# Stepwise editing of an antibody Fv against an antibiotic biosynthesis monooxygenase

Target, antibiotic biosynthesis monooxygenase from Alphaproteobacteria (possibly a single domain): MIIVNGKIETGTAEDIERVSAALRARMERTRQEPGCIDYSFAIEVGAPNVMHVLEKWESEDALNTHLQVPDEAFSQAIATANVKSASIIAYTATGERVLR

Starting Fv, numbered sequentially along each chain: VH: QVQLTESGPGLVAPSQSLSITCTVSGFSLKDYFVHWVRQPPGKGLEWLVVIWQTGKAYYNSALKSRLSISKDNSKSQVFLKMNSLQTDDTAMYYCARGNSMEYWGQGTTLTVSS VL: DIELTQSPATLSVTPGDSVSLSCRASQSVSSKLHWYQQKSHESPRLLIKYASELASGIPSRFSGSGSGTDFTLSINSVETEDFGMYFCQQGLRTKFTFGGGTKLEIK

All structures and binding effects described here were computed, not measured.

## Step 1

The edits were heavy N99G, light L92D and light R93H. In CDR-H3, N99 had hydrogen-bonded to the backbone of target Q32. In CDR-L3, L92 had shared a backbone hydrogen bond with target G35 and rested against I37, while R93 lay against target E58.

Predicted affinity worsened sharply, and the starting design was kept. The variant could not be placed reliably on the target. Glycine has no amide side chain to offer Q32, and aspartate may have suited the hydrophobic I37 poorly.

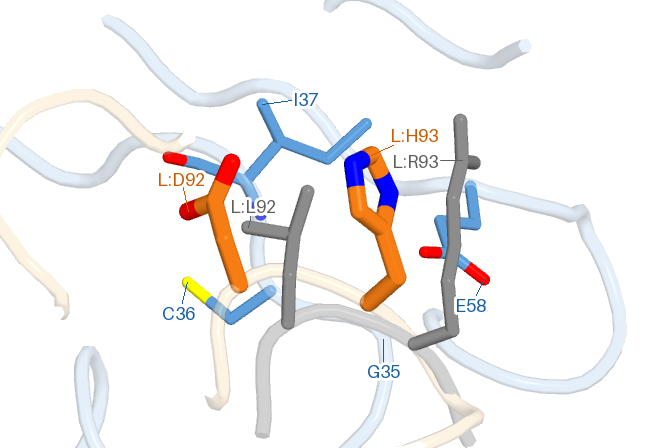
Light R93H and L92D near target G35, I37 and E58, with old side chains in gray, new ones in orange and target residues in blue. Throughout, dashed lines are the polar contacts of just the one model drawn; a bond that most other predictions lack is treated as absent in the text.

## Step 2

Heavy F33Y (CDR-H1), heavy Y58W (CDR-H2) and light L92I were combined. F33 had contacted target P34, Y58 had hydrogen-bonded to target D61 and T65, and L92 had contacted target I37.

Modelled binding became much weaker, so the edits were dropped. No dependable pose emerged. Tryptophan lacks the tyrosine hydroxyl, which plausibly cost the bonds to D61 and T65, though the other edits may have contributed.

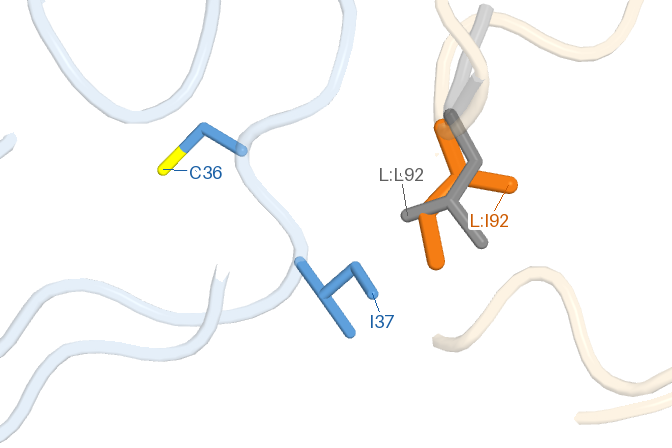
Light L92I beside target C36 and I37.

## Step 3

This step introduced heavy T54S (CDR-H2), light S30R (CDR-L1) and light Y50W (CDR-L2). T54 had rested against target Q68 and V69, S30 had no consistent contact, and Y50 had only grazed target Q32.

In short, the prediction was better binding, and this became the best design so far. S54 hydrogen-bonded to Q68, and the larger ring of W50 lay against Q32. R30 formed a salt bridge with target D38, although it also approached the like-charged target K56. Any of these new contacts could have accounted for the gain.

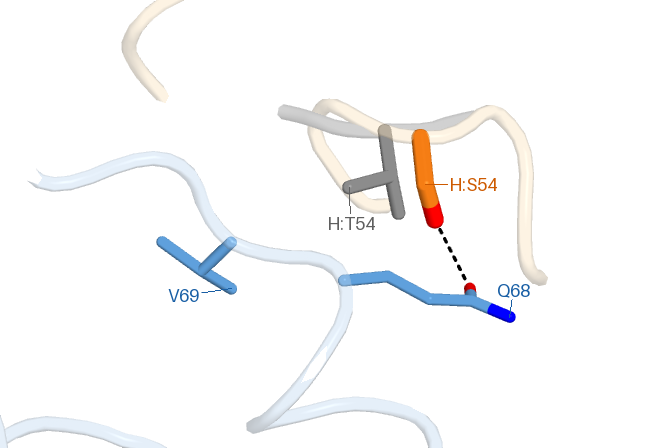
Heavy T54S beside target Q68 and V69.

## Step 4

The edits were heavy N99V, light R30N and light T94I (CDR-L3). N99 had bonded to target Q32, R30 had paired with target D38, and T94 had bonded to target E58 through both backbone and side chain.

Computed affinity fell steeply, and the step 3 design stood. The binding mode was uncertain. The edits removed an amide, a charge and a hydroxyl, so three polar interactions were probably lost together.

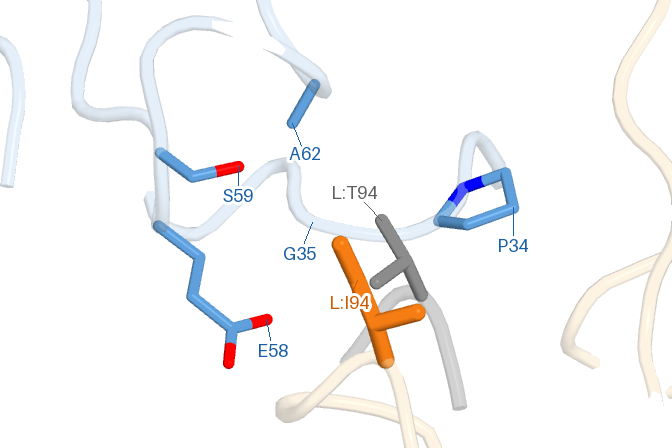
Light T94I near target E58, S59 and A62.

## Step 5

Heavy Y58H was combined with light R30K and L92Y. The old residues had engaged target D61 and T65, D38, and G35 and I37, respectively.

For this set, predicted binding was far worse, and nothing was carried forward. No convincing complex was obtained. Lysine preserved the charge, but the shorter histidine may have fallen short of D61 and T65, and tyrosine may have crowded I37.

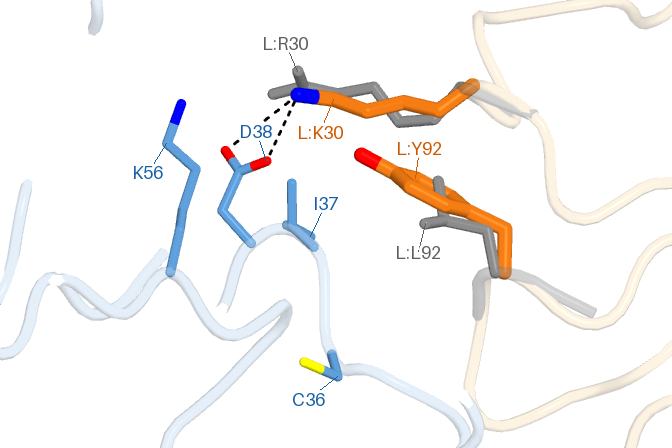
Light L92Y and R30K near target I37, D38 and K56.

## Step 6

This step tested heavy W52Y, light W50Y and light R93G. In CDR-H2, W52 had spanned target E33, P34, T65 and V69. W50 had contacted target Q32, and R93 target E58.

The forecast was much weaker binding, and the edits were discarded. The Fv had no reliable placement. All three side chains became smaller, and a single ring may have been unable to cover the four residues reached by W52.

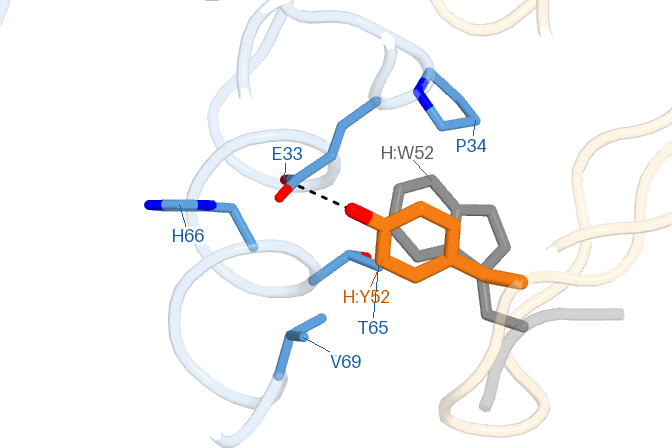
Heavy W52Y among target E33, P34, T65 and V69.

## Step 7

The edits were light W50Y, R93F and F96I. W50 had lain against target Q32, R93 against target E58, and F96, in CDR-L3, against target P34.

Predicted affinity was roughly maintained, and the step 3 design remained the best so far. Y50 still contacted Q32, F93 reached both I37 and E58, and I96 had no persistent contact. Heavy Y58 gained a hydrogen bond to the backbone of target D61. Gains and losses may have cancelled, and a positive charge at light 93 appeared dispensable here.

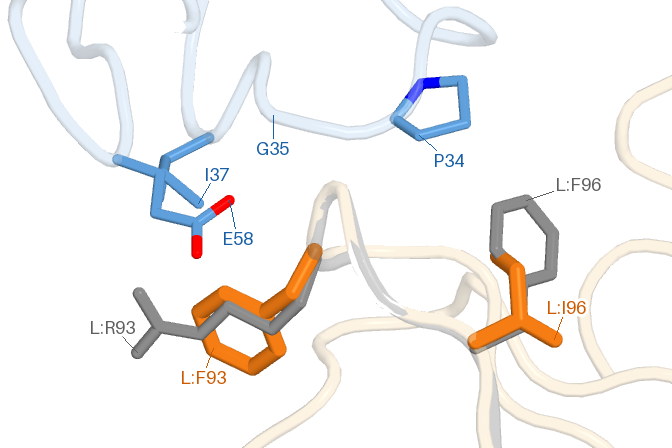
Light R93F and F96I near target P34, I37 and E58.

## Step 8

Heavy K30T (CDR-H1) and light S31N (CDR-L1) were combined with light F96I. Of the old residues, only F96 had consistently touched the target, at P34.

Modelled binding improved, making this the best design so far. T30 brushed target P70, N31 made no lasting contact, and I96 this time rested against P34, a reasonable nonpolar pairing. These small contact changes did not clearly explain the gain.

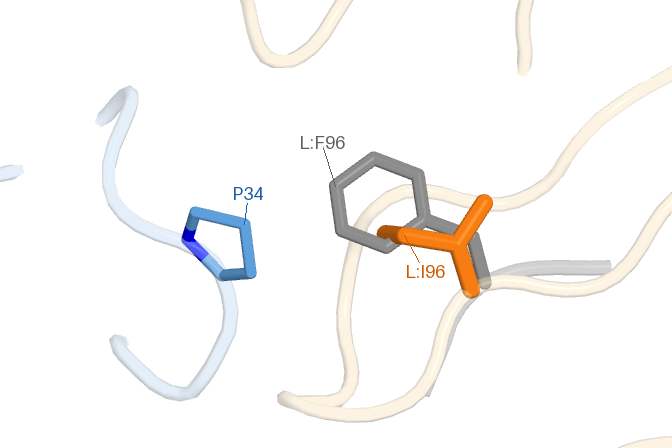
Light F96I beside target P34.

## Step 9

This step introduced heavy Y58F, heavy N99W and light K32D. Y58 had bonded to target D61 and T65, and N99 to target Q32. In CDR-L1, K32 had bonded to the backbone of target R31 and C36.

The prediction, in brief, was far poorer binding, and the step 8 design was retained. No trustworthy pose was found. Phenylalanine lacks a hydroxyl, tryptophan adds considerable bulk, and aspartate cannot donate hydrogen bonds to backbone carbonyls. Each could have disrupted a polar contact.

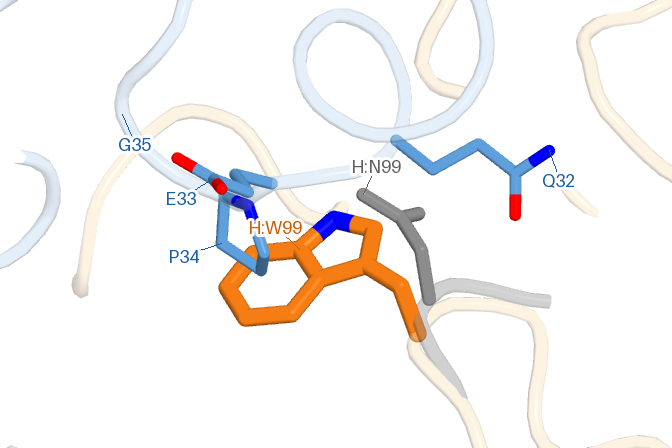
Heavy N99W, overlaid on the earlier design's pose, near target Q32, E33 and P34.

## Step 10

The edits were heavy F33L, light L92I and light R93G. The old residues had contacted target P34, G35 and I37, and E58, respectively.

Expected affinity worsened greatly, and the edits were not kept. The complex could not be modelled with confidence. Leucine gave up the aromatic face that suits proline, while an added branch and a glycine may have altered CDR-L3 beside G35.

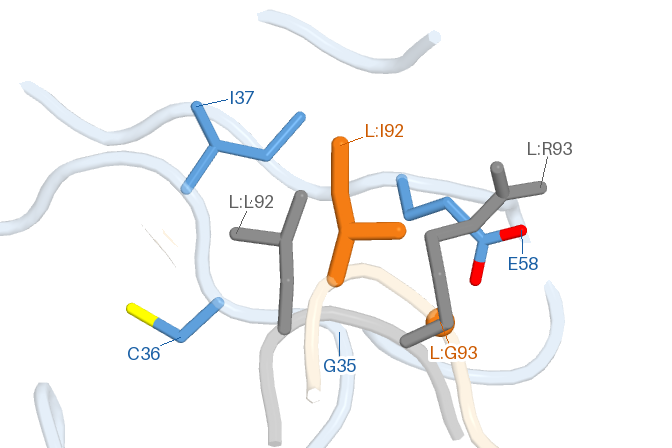
Light L92I and R93G near target G35, I37 and E58.

## Step 11

Heavy Y58G and N99Y were combined with light K32R. Y58 had bonded to target D61 and T65, N99 to target Q32, and K32 to target R31 and C36.

Here, computed binding deteriorated markedly, leaving the step 8 design in place. The pose was unresolved. Glycine removed the entire tyrosine side chain, and the two larger replacements may have fitted poorly against the target backbone.

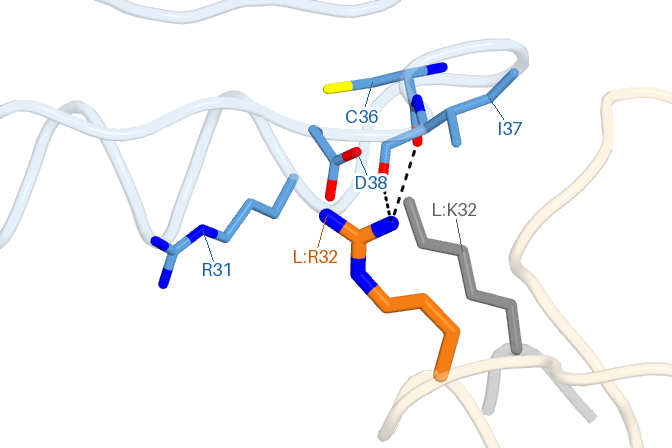
Light K32R near target R31, C36 and D38.

## Step 12

This step tested heavy W52Y, light W50Y and light R93F. W52 had covered target E33, P34, T65 and V69, while W50 and R93 had met target Q32 and E58, respectively.

The upshot was much weaker predicted binding, and the set was dropped. No reliable pose was obtained. Both light edits had been tolerated in step 7, so W52Y was the likeliest cause, although the background also differed at heavy 30 and light 31.

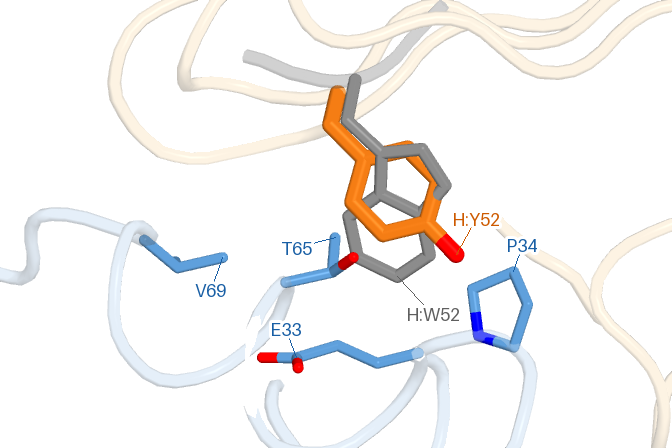
Heavy W52Y beside target E33, P34, T65 and V69.

## Step 13

The edits were heavy S54I, light W50Y and light G91A (CDR-L3). S54 had hydrogen-bonded to target Q68, W50 had contacted target Q32, and G91 had skimmed target P34.

Predicted affinity declined sharply, and the step 8 design stood. I54 contacted target V69 but lost the Q68 bond, while Y50 and A91 kept their predecessors' contacts. Heavy Y58 no longer lay against target T65, nor light I96 against P34. The added bulk at heavy 54 or light 91 may have displaced the interface.

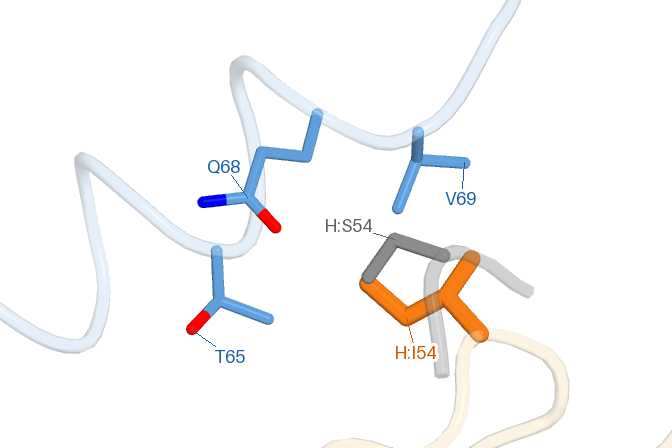
Heavy S54I near target T65, Q68 and V69.

## Step 14

Heavy F33Y was combined with light L92F and R93S. F33 had touched target P34, L92 target G35 and I37, and R93 target E58.

With these edits, modelled binding was far weaker, and none was retained. Placement on the target was uncertain. Like every variant that replaced L92, this one fared badly, suggesting a shape preference beside I37, but that position was never changed alone.

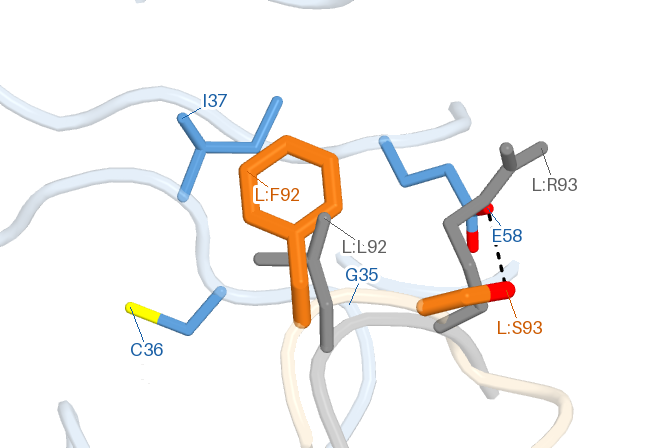
Light L92F and R93S near target G35, I37 and E58.

## Step 15

This step introduced light V29I (CDR-L1) with light W50Y and L54S (both CDR-L2). Only W50 had made regular contact, with target Q32.

In sum, binding was predicted to be much worse, and the edits were discarded. No credible pose emerged, and the earlier contacts did not explain so large a loss. V29 and L54 may have supported their loops, or W50 may have mattered more in this background.

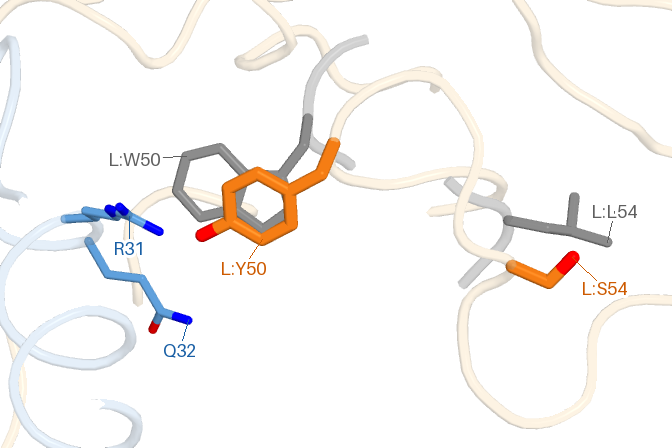
Light W50Y and L54S, with target R31 and Q32.

## Final design and target preferences

The step 8 design was the best overall, carrying heavy K30T and T54S and light S30R, S31N, Y50W and F96I. It was predicted to bind far better than the starting Fv, with a moderately confident interface.

Final sequence: VH: QVQLTESGPGLVAPSQSLSITCTVSGFSLTDYFVHWVRQPPGKGLEWLVVIWQSGKAYYNSALKSRLSISKDNSKSQVFLKMNSLQTDDTAMYYCARGNSMEYWGQGTTLTVSS VL: DIELTQSPATLSVTPGDSVSLSCRASQSVRNKLHWYQQKSHESPRLLIKWASELASGIPSRFSGSGSGTDFTLSINSVETEDFGMYFCQQGLRTKITFGGGTKLEIK

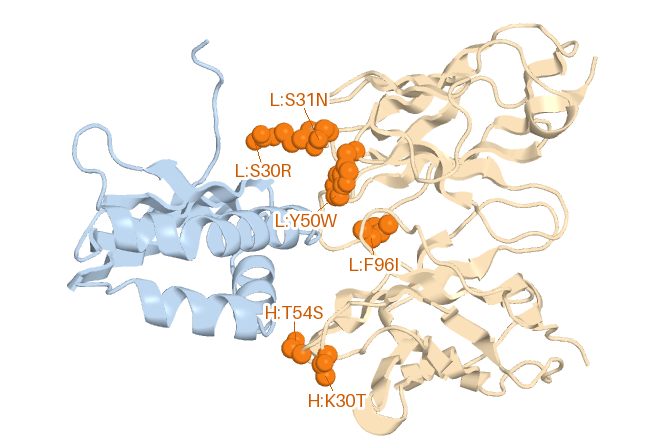
The final complex, with the target in pale blue, the binder in pale orange and side chains differing from the start as orange spheres.

Because edits were always grouped, preferences at single positions remained inferences. The predictions favored nonpolar cover for target P34, supplied by heavy F33, heavy W52 and light I96, with the broad tryptophan ring also reaching target T65 and V69.

Around this core, they favored polar partners for the target helices: heavy Y58 and K56 for D61 and T65, a small hydroxyl residue at heavy 54 for Q68, and heavy N99 for Q32, alongside an aromatic ring at light 50. On the light chain, they favored K32 for the backbone of target R31 and C36, L92 for G35 and I37, R30 for D38, and T94 for E58.

Light 93 and 96 allowed some variation. The predictions argued against shrinking heavy W52, removing the hydrogen-bonding groups above, or assuming that conservative swaps at heavy F33, light K32 or light L92 would be harmless.